# Nanobody mutations at the surface of a C2 domain-containing protein

The target was a C2 domain-containing protein from the IRL clade, possibly a single domain of it.

Target sequence: MTRNGELKISLITARGFHNNDFIKDVNPYVIVKYTWAQTKVSRVSYAPTVYGTDPWWNDIFYFDTTNNCINVLQMKLYENATHKLIGIADIPLDSVFFVDSVPETDYQIFNDHGVYVGDIYVALAFTPHQED

Starting nanobody, numbered sequentially along the chain: QVQLVESGGGLVQAGGTLKLSCAASGSGFTPVYRAWYRQAPGKQRELVASIYRDGDTEYADSVKGRFTISKDNAENTLYLRMNSLKPEDTAVYYCKAYTLRGRPPDEYWGQGTQVTVSS

Structure prediction before any mutation:
Amino acid sequence: MTRNGELKISLITARGFHNNDFIKDVNPYVIVKYTWAQTKVSRVSYAPTVYGTDPWWNDIFYFDTTNNCINVLQMKLYENATHKLIGIADIPLDSVFFVDSVPETDYQIFNDHGVYVGDIYVALAFTPHQED
Amino acid sequence: QVQLVESGGGLVQAGGTLKLSCAASGSGFTPVYRAWYRQAPGKQRELVASIYRDGDTEYADSVKGRFTISKDNAENTLYLRMNSLKPEDTAVYYCKAYTLRGRPPDEYWGQGTQVTVSS
Repeated sequence: MTRNGELKISLITARGFHNNDFIKDVNPYVIVKYTWAQTKVSRVSYAPTVYGTDPWWNDIFYFDTTNNCINVLQMKLYENATHKLIGIADIPLDSVFFVDSVPETDYQIFNDHGVYVGDIYVALAFTPHQED
Repeated sequence: QVQLVESGGGLVQAGGTLKLSCAASGSGFTPVYRAWYRQAPGKQRELVASIYRDGDTEYADSVKGRFTISKDNAENTLYLRMNSLKPEDTAVYYCKAYTLRGRPPDEYWGQGTQVTVSS
């Protein structure tokens, strides 16, 4: 079920990239697709100098849901240094269309072989369009 | 300041082939995702094909098997090879580039090139 309005996506952090073929800097960026026509791109992630190597963004994206039946958001994560795909997370939107706000929740990231490679942390909010 | 300029459009008979180009001018252009859109008279602009920096591609169902998106090694030029053209492919074709967020502008559009397919 979908509703007409503004979908707010908060891309917070990703965790669990512990394996392992990579010792290299993991500063990914994210390409976010709501519909096949609506695409947004994140900043290159930050890494806290003191507390570890988990990438974080605290980036916000807005999508218009008018006349769309799409209830899944796709996030593709790429290595900044090589531009190679790290993995894909599918973010279900049914809950946010029902309750208007979903707090920070983890979603699994799978690589192009279907292997789990970590989690992405996302919060969702929905604001209905003003009606006549 | 980066400018995108499309070329290669024109009039072609049904079944024909065209190759569109989108050249970037200026310095500091580092796209991570590029796409071709089209807009037919009286219709909304629609995505035709897209290409990621790693070379992965996506196509609208209406053009799969007929159109091929590609790019040069230097990331300066985006291409669309269009085979087996149909009258319904008639539109203005635009290229679009996306860059990493936090640098304005984070989206670049070309001005478009007309493709007309006669029956």

All structures and effects on binding described here were computed, not measured.

## CDR2 and the neighboring CDR1

Trial 1 changed binder glutamate 58, in CDR2, to tyrosine and was predicted to diminish binding sharply. Glu58 had formed salt bridges with target Lys33 and Lys76, which a neutral ring cannot replace. The variant could not be placed reliably on the target.

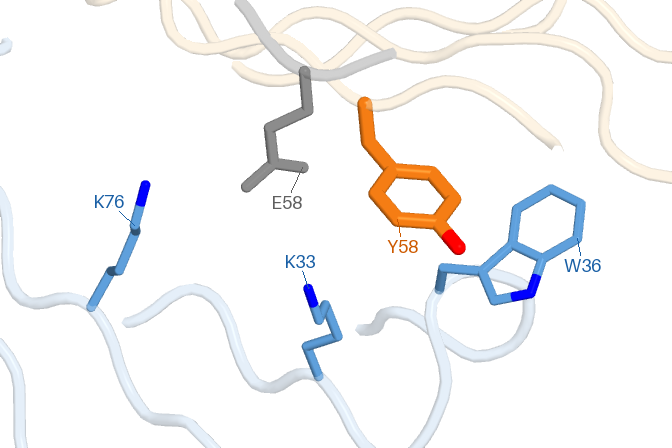
Glutamate 58 to tyrosine near target Lys33, Trp36 and Lys76, with the old side chain gray, the new one orange and target residues blue. Each close-up shows one of several predicted models, with close polar atoms joined by dashes; the discussion ignores those that don't recur across predictions.

In trial 2, glutamate 58 to aspartate was expected to reduce affinity greatly. Asp58 kept the bridge to target Lys33 and rested against Trp36, but lost Lys76, probably because it was too short to span both lysines.

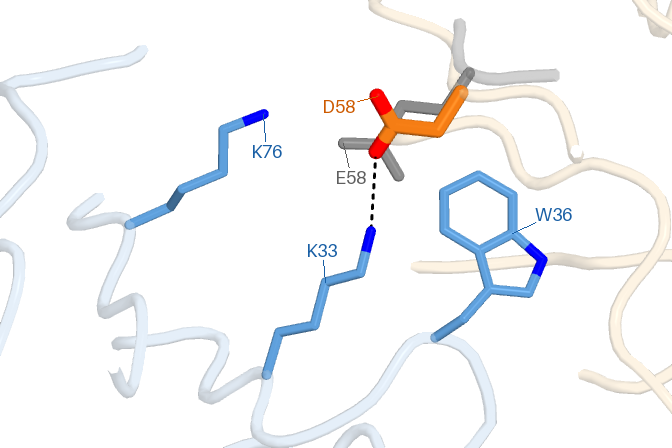
Glutamate 58 to aspartate, with target Lys33, Trp36 and Lys76.

Trial 3 combined arginine 53 to proline with glutamate 58 to tyrosine, both in CDR2. By the model, this variant was more likely to bind, and it became the parent. Arg53 had lain against target His83; in a shifted pose, Pro53 met Ile31 and Tyr78, while Tyr58 traded the salt bridges for packing against Trp36. Binder Tyr33 and Tyr37 gained hydrogen bonds to the target backbone, although Arg101 lost target Ser42 and Arg43. Only the proline distinguished this variant from trial 1, suggesting that its compact, rigid ring allowed a pose that suited Tyr58.

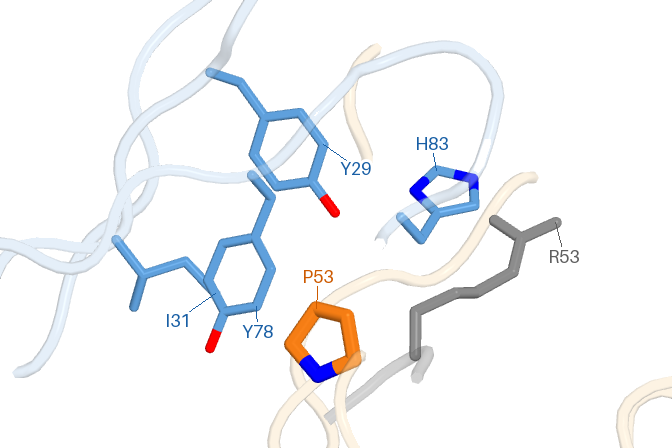
Arginine 53 to proline, with target Tyr29, Ile31, Tyr78 and His83.

Trial 4, threonine 30 to serine in CDR1, was predicted to boost binding and was carried forward. Thr30 had only grazed target His83, and Ser30 made no lasting contact, so local packing did not explain the gain. Elsewhere, binder Arg101 gained hydrogen bonds to the backbone of target Val41 and Ser42, while binder Tyr33 and Tyr98 each lost a hydrogen bond.

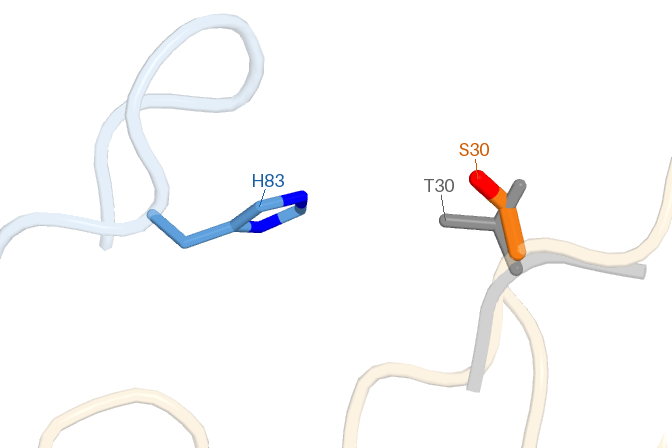
Threonine 30 to serine, with target His83.

## CDR3 and accompanying loop positions

Changing arginine 101 to valine in CDR3, in trial 5, made the nanobody much less likely to bind, by the model. Arg101 had hydrogen-bonded to the backbone of target Val41, Ser42 and Ile60, lain against Arg43 and Phe61, and formed a salt bridge with Asp59. Val101 kept none of this, presumably lacking the reach and charge. New contacts from binder Tyr98 and Pro105 did not compensate.

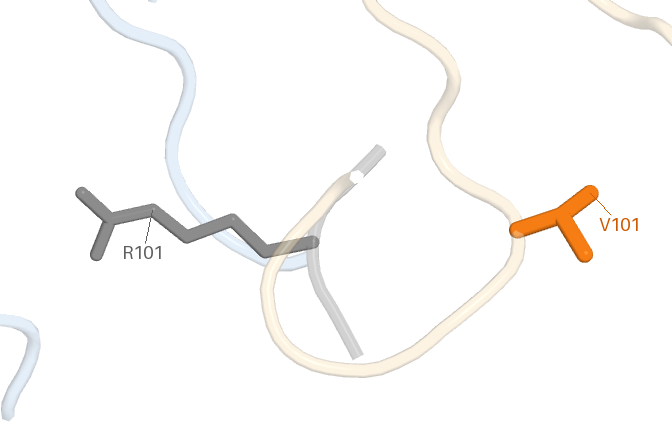
Arginine 101 to valine, with the old binder laid onto the new pose and no target residue near enough to draw.

Trial 6 paired aspartate 56 to glutamine in CDR2 with arginine 101 to histidine, and a large reduction in affinity was expected. The salt bridge from Asp56 to target Lys76 became a neutral hydrogen bond. His101, shorter than arginine and mostly uncharged, held no stable contact, and the pose moved. Either loss could have contributed.

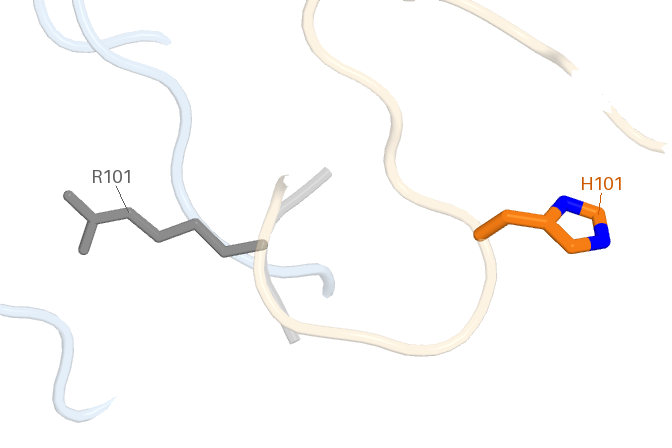
Arginine 101 to histidine, with the old binder laid onto the new pose and no target residue within drawing range.

In trial 7, proline 53 to glycine and arginine 101 to glutamate were together predicted to diminish binding severely. No dependable pose emerged. Glycine removed the ring that had touched target Tyr29, Ile31 and Tyr78, and glutamate could have been repelled by target Asp59.

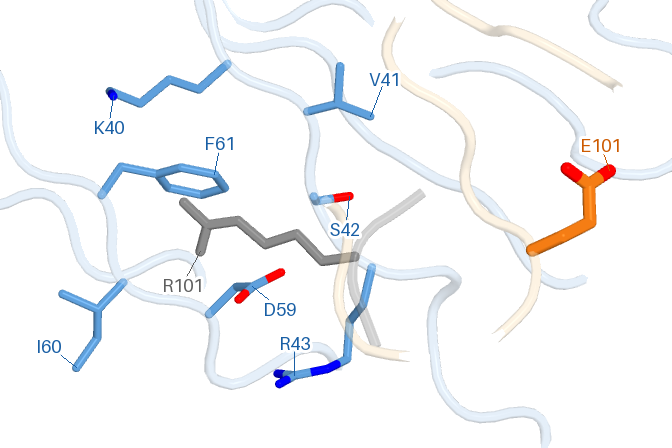
Arginine 101 to glutamate, laid onto the parent's pose near target Ser42, Arg43, Asp59 and Phe61.

## The loops facing target Ile31, Trp36 and Tyr78

Trial 8 introduced arginine 34 to methionine in CDR1, tyrosine 52 to leucine in CDR2 and leucine 100 to isoleucine in CDR3. The set was expected to reduce affinity. Neither residue at position 34 engaged the target steadily, and Ile100 preserved packing against target Tyr29 and Val44. The smaller Leu52 kept target Ile31, Trp36 and Lys76 but lost Tyr78. Binder Pro53 and Arg101 also shed contacts, and no single mutation could be blamed.

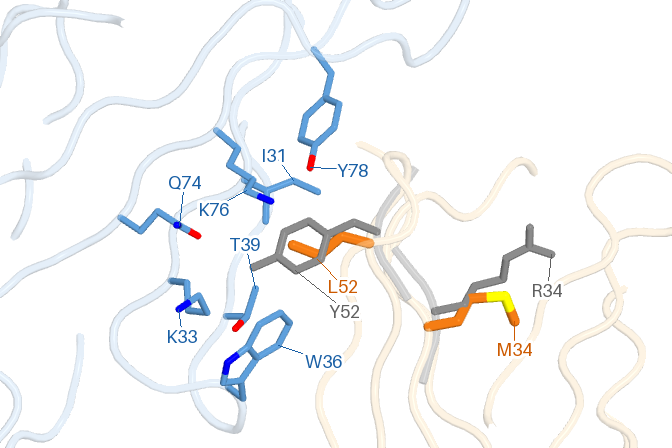
Tyrosine 52 to leucine and arginine 34 to methionine, with target Ile31, Trp36, Lys76 and Tyr78.

With proline 53 to glutamate and tyrosine 58 to aspartate, the trial 9 variant was far less likely to bind, by the model. Glu53 left the hydrophobic patch around target Ile31 for His83, and Asp58 exchanged Trp36 for a salt bridge with Lys33. Binder Asp54 also lost its hydrogen bond to target Tyr78. The new ion pair apparently did not offset these losses.

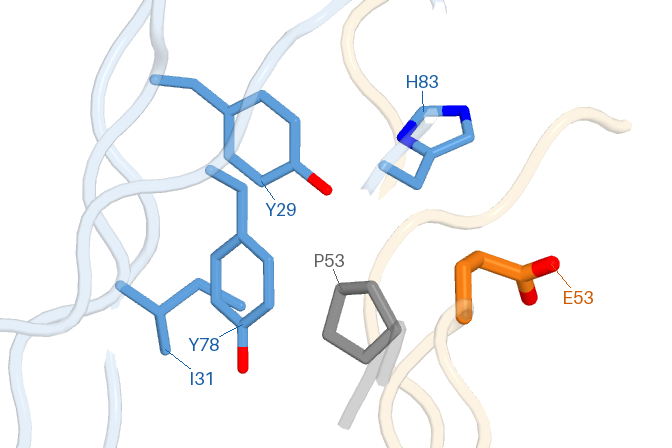
Proline 53 to glutamate, with target Tyr29, Ile31, Tyr78 and His83.

A steep drop in binding was predicted for the combination of arginine 34 to methionine, proline 53 to arginine and tyrosine 58 to aspartate in trial 10. The pose was too uncertain to assign contacts. As in trial 9, charged side chains had replaced two rings that lay against nonpolar target surface.

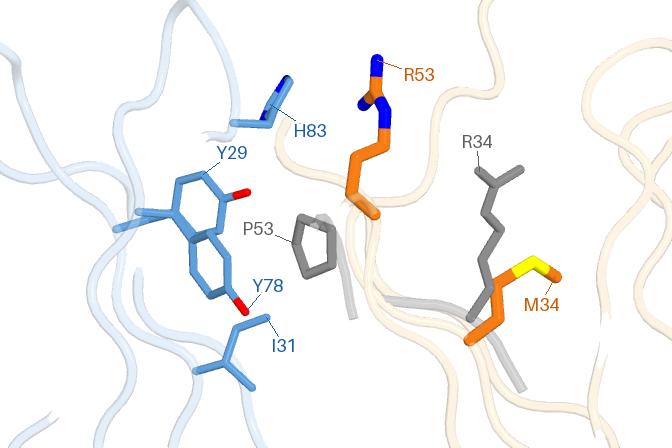
Proline 53 to arginine and arginine 34 to methionine, with target Tyr29, Ile31, Tyr78 and His83.

Trial 11 changed proline 53 to glycine, aspartate 54 to glycine and aspartate 56 to threonine, and was expected to reduce affinity drastically. In the parent, both aspartates paired with target Lys76, and Asp54 also hydrogen-bonded to Tyr78. The variant had no trustworthy pose, plausibly because it lacked these charges and the two glycines loosened CDR2.

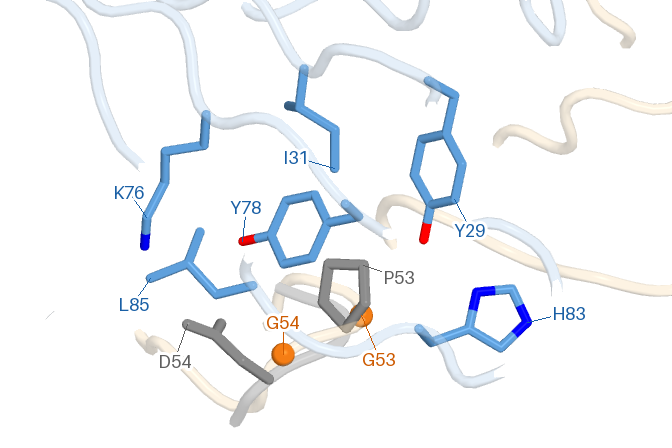
Proline 53 and aspartate 54 to glycine, laid onto the parent's pose near target Ile31, Lys76 and Tyr78.

## The loops around target Thr39 and Val41

Trial 12 brought together valine 32 to serine in CDR1 with serine 50 to glycine and tyrosine 58 to phenylalanine in CDR2. These were predicted to diminish binding strongly. The smaller, polar Ser32 kept target Tyr29 but lost Val41. Gly50 gave up a marginal contact with target Trp36, which Phe58 still touched. Binder Arg101 lost its bonds to target Val41 and Ser42, and binder Arg103 approached the like charge of target Arg43, so several causes were possible.

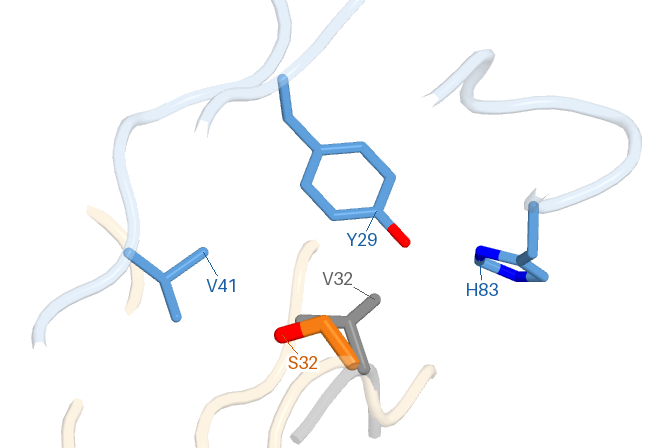
Valine 32 to serine, with target Tyr29, Val41 and His83.

In trial 13, tyrosine 33 to serine in CDR1, with tyrosine 98 to aspartate and arginine 101 to glutamine in CDR3, left the nanobody much less likely to bind, by the model. Tyr33 had covered target Ile31 and Thr39, whereas Ser33 only brushed Ile31 and Val41. Asp98 still touched target Val41, but placed a charge against a nonpolar side chain. Gln101, like valine and histidine before it, found no regular partner.

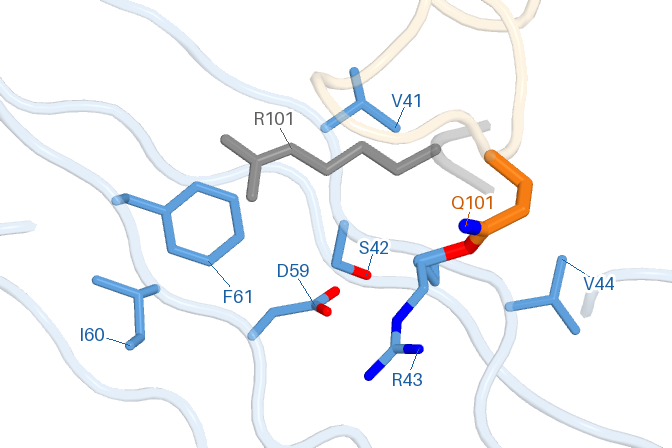
Arginine 101 to glutamine, with target Ser42, Arg43, Asp59 and Phe61.

Tyrosine 33 to phenylalanine and tyrosine 52 to tryptophan, in trial 14, were expected to reduce affinity substantially. Phe33, lacking the hydroxyl, retained target Thr39 but not Ile31. The bulkier Trp52 added target Lys33 and Thr39 and lost Tyr78, while binder Arg101 lost its bonds to target Val41 and Asp59. Broader contact at position 52 may have disturbed the fit elsewhere.

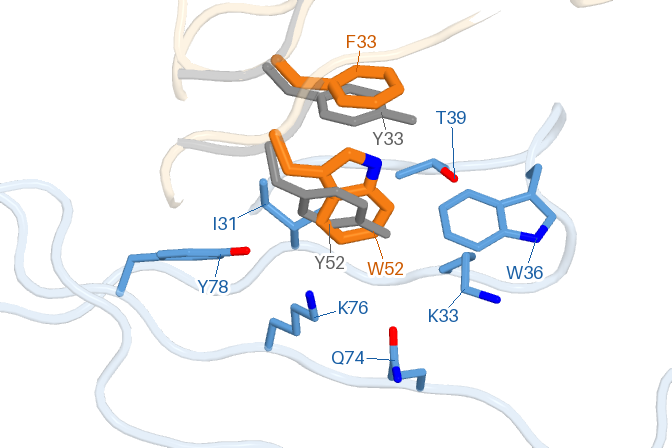
Tyrosine 52 to tryptophan and tyrosine 33 to phenylalanine, with target Ile31, Lys33, Thr39 and Tyr78.

Trial 15 combined proline 31 to leucine in CDR1, tyrosine 52 to leucine in CDR2 and proline 105 to serine in CDR3. It was predicted to boost binding, and all three were kept. Position 31 stayed out of steady contact, and Leu52 again lost only target Tyr78. Unlike the proline, which had no stable contact and cannot donate a hydrogen bond, Ser105 bonded to the backbone of target Val41 and packed against that residue. Binder Arg101 released target Val41 and Ser42, but binder Arg103 paired with the backbone of target Val44, and binder Ser30 bonded to target His83. A rearranged CDR3 may explain the gain, although no mutation was tested alone.

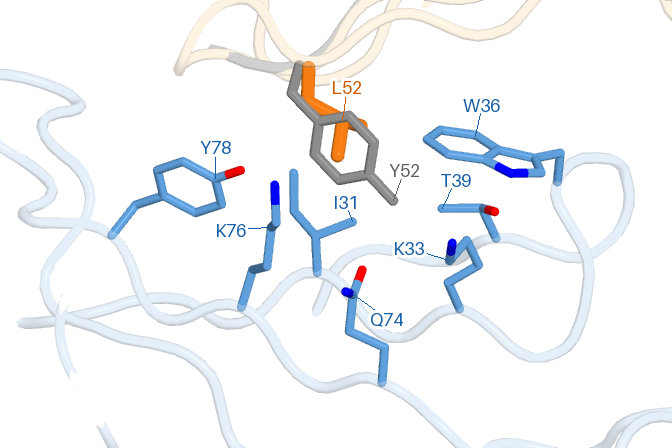
Tyrosine 52 to leucine, with target Ile31, Trp36, Lys76 and Tyr78.

## The interface as a whole

The trial 15 design was the best overall and, by the model, far more likely to bind than the start. It carried Ser30, Leu31, Leu52, Pro53, Tyr58 and Ser105, and its interface was predicted with confidence.

Final sequence: QVQLVESGGGLVQAGGTLKLSCAASGSGFSLVYRAWYRQAPGKQRELVASILPDGDTYYADSVKGRFTISKDNAENTLYLRMNSLKPEDTAVYYCKAYTLRGRPSDEYWGQGTQVTVSS

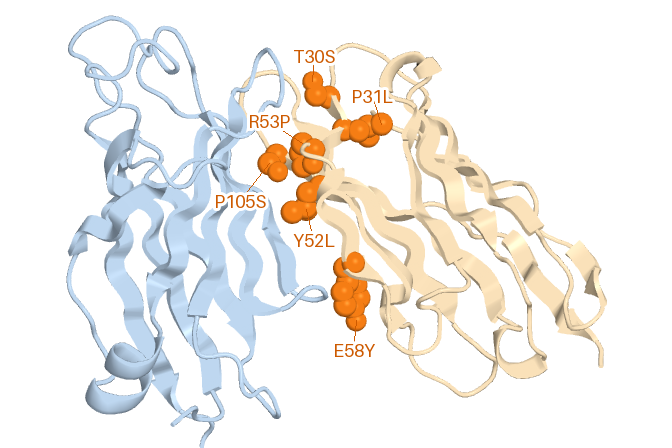
The final complex, with the target pale blue, the binder pale orange and side chains that differ from the start as orange spheres.

The predictions favored nonpolar packing bordered by polar anchors. In CDR2, this meant proline at 53 against target Ile31 and Tyr78, leucine or tyrosine at 52, and aspartates at 54 and 56 for target Lys76. Tyrosine at 58 joined framework Leu47 on target Trp36, but was favored only alongside Pro53. Binder Val32, Tyr33, Tyr98 and Leu100 supplied hydrophobic and aromatic cover for target Tyr29, Thr39, Val41 and Val44.

The predictions also favored CDR3 hydrogen bonds to the target backbone from Val41 to Ser45, made by Arg101 in earlier parents and by Arg103 and Ser105 in the final design. They argued against replacing Arg101, though that was never tested once those other residues had taken over. Aspartate at 58 was disfavored, as were combinations that put glycine or a charge at 53, removed the CDR2 aspartates, shrank Val32 or Tyr33, or placed tryptophan at 52.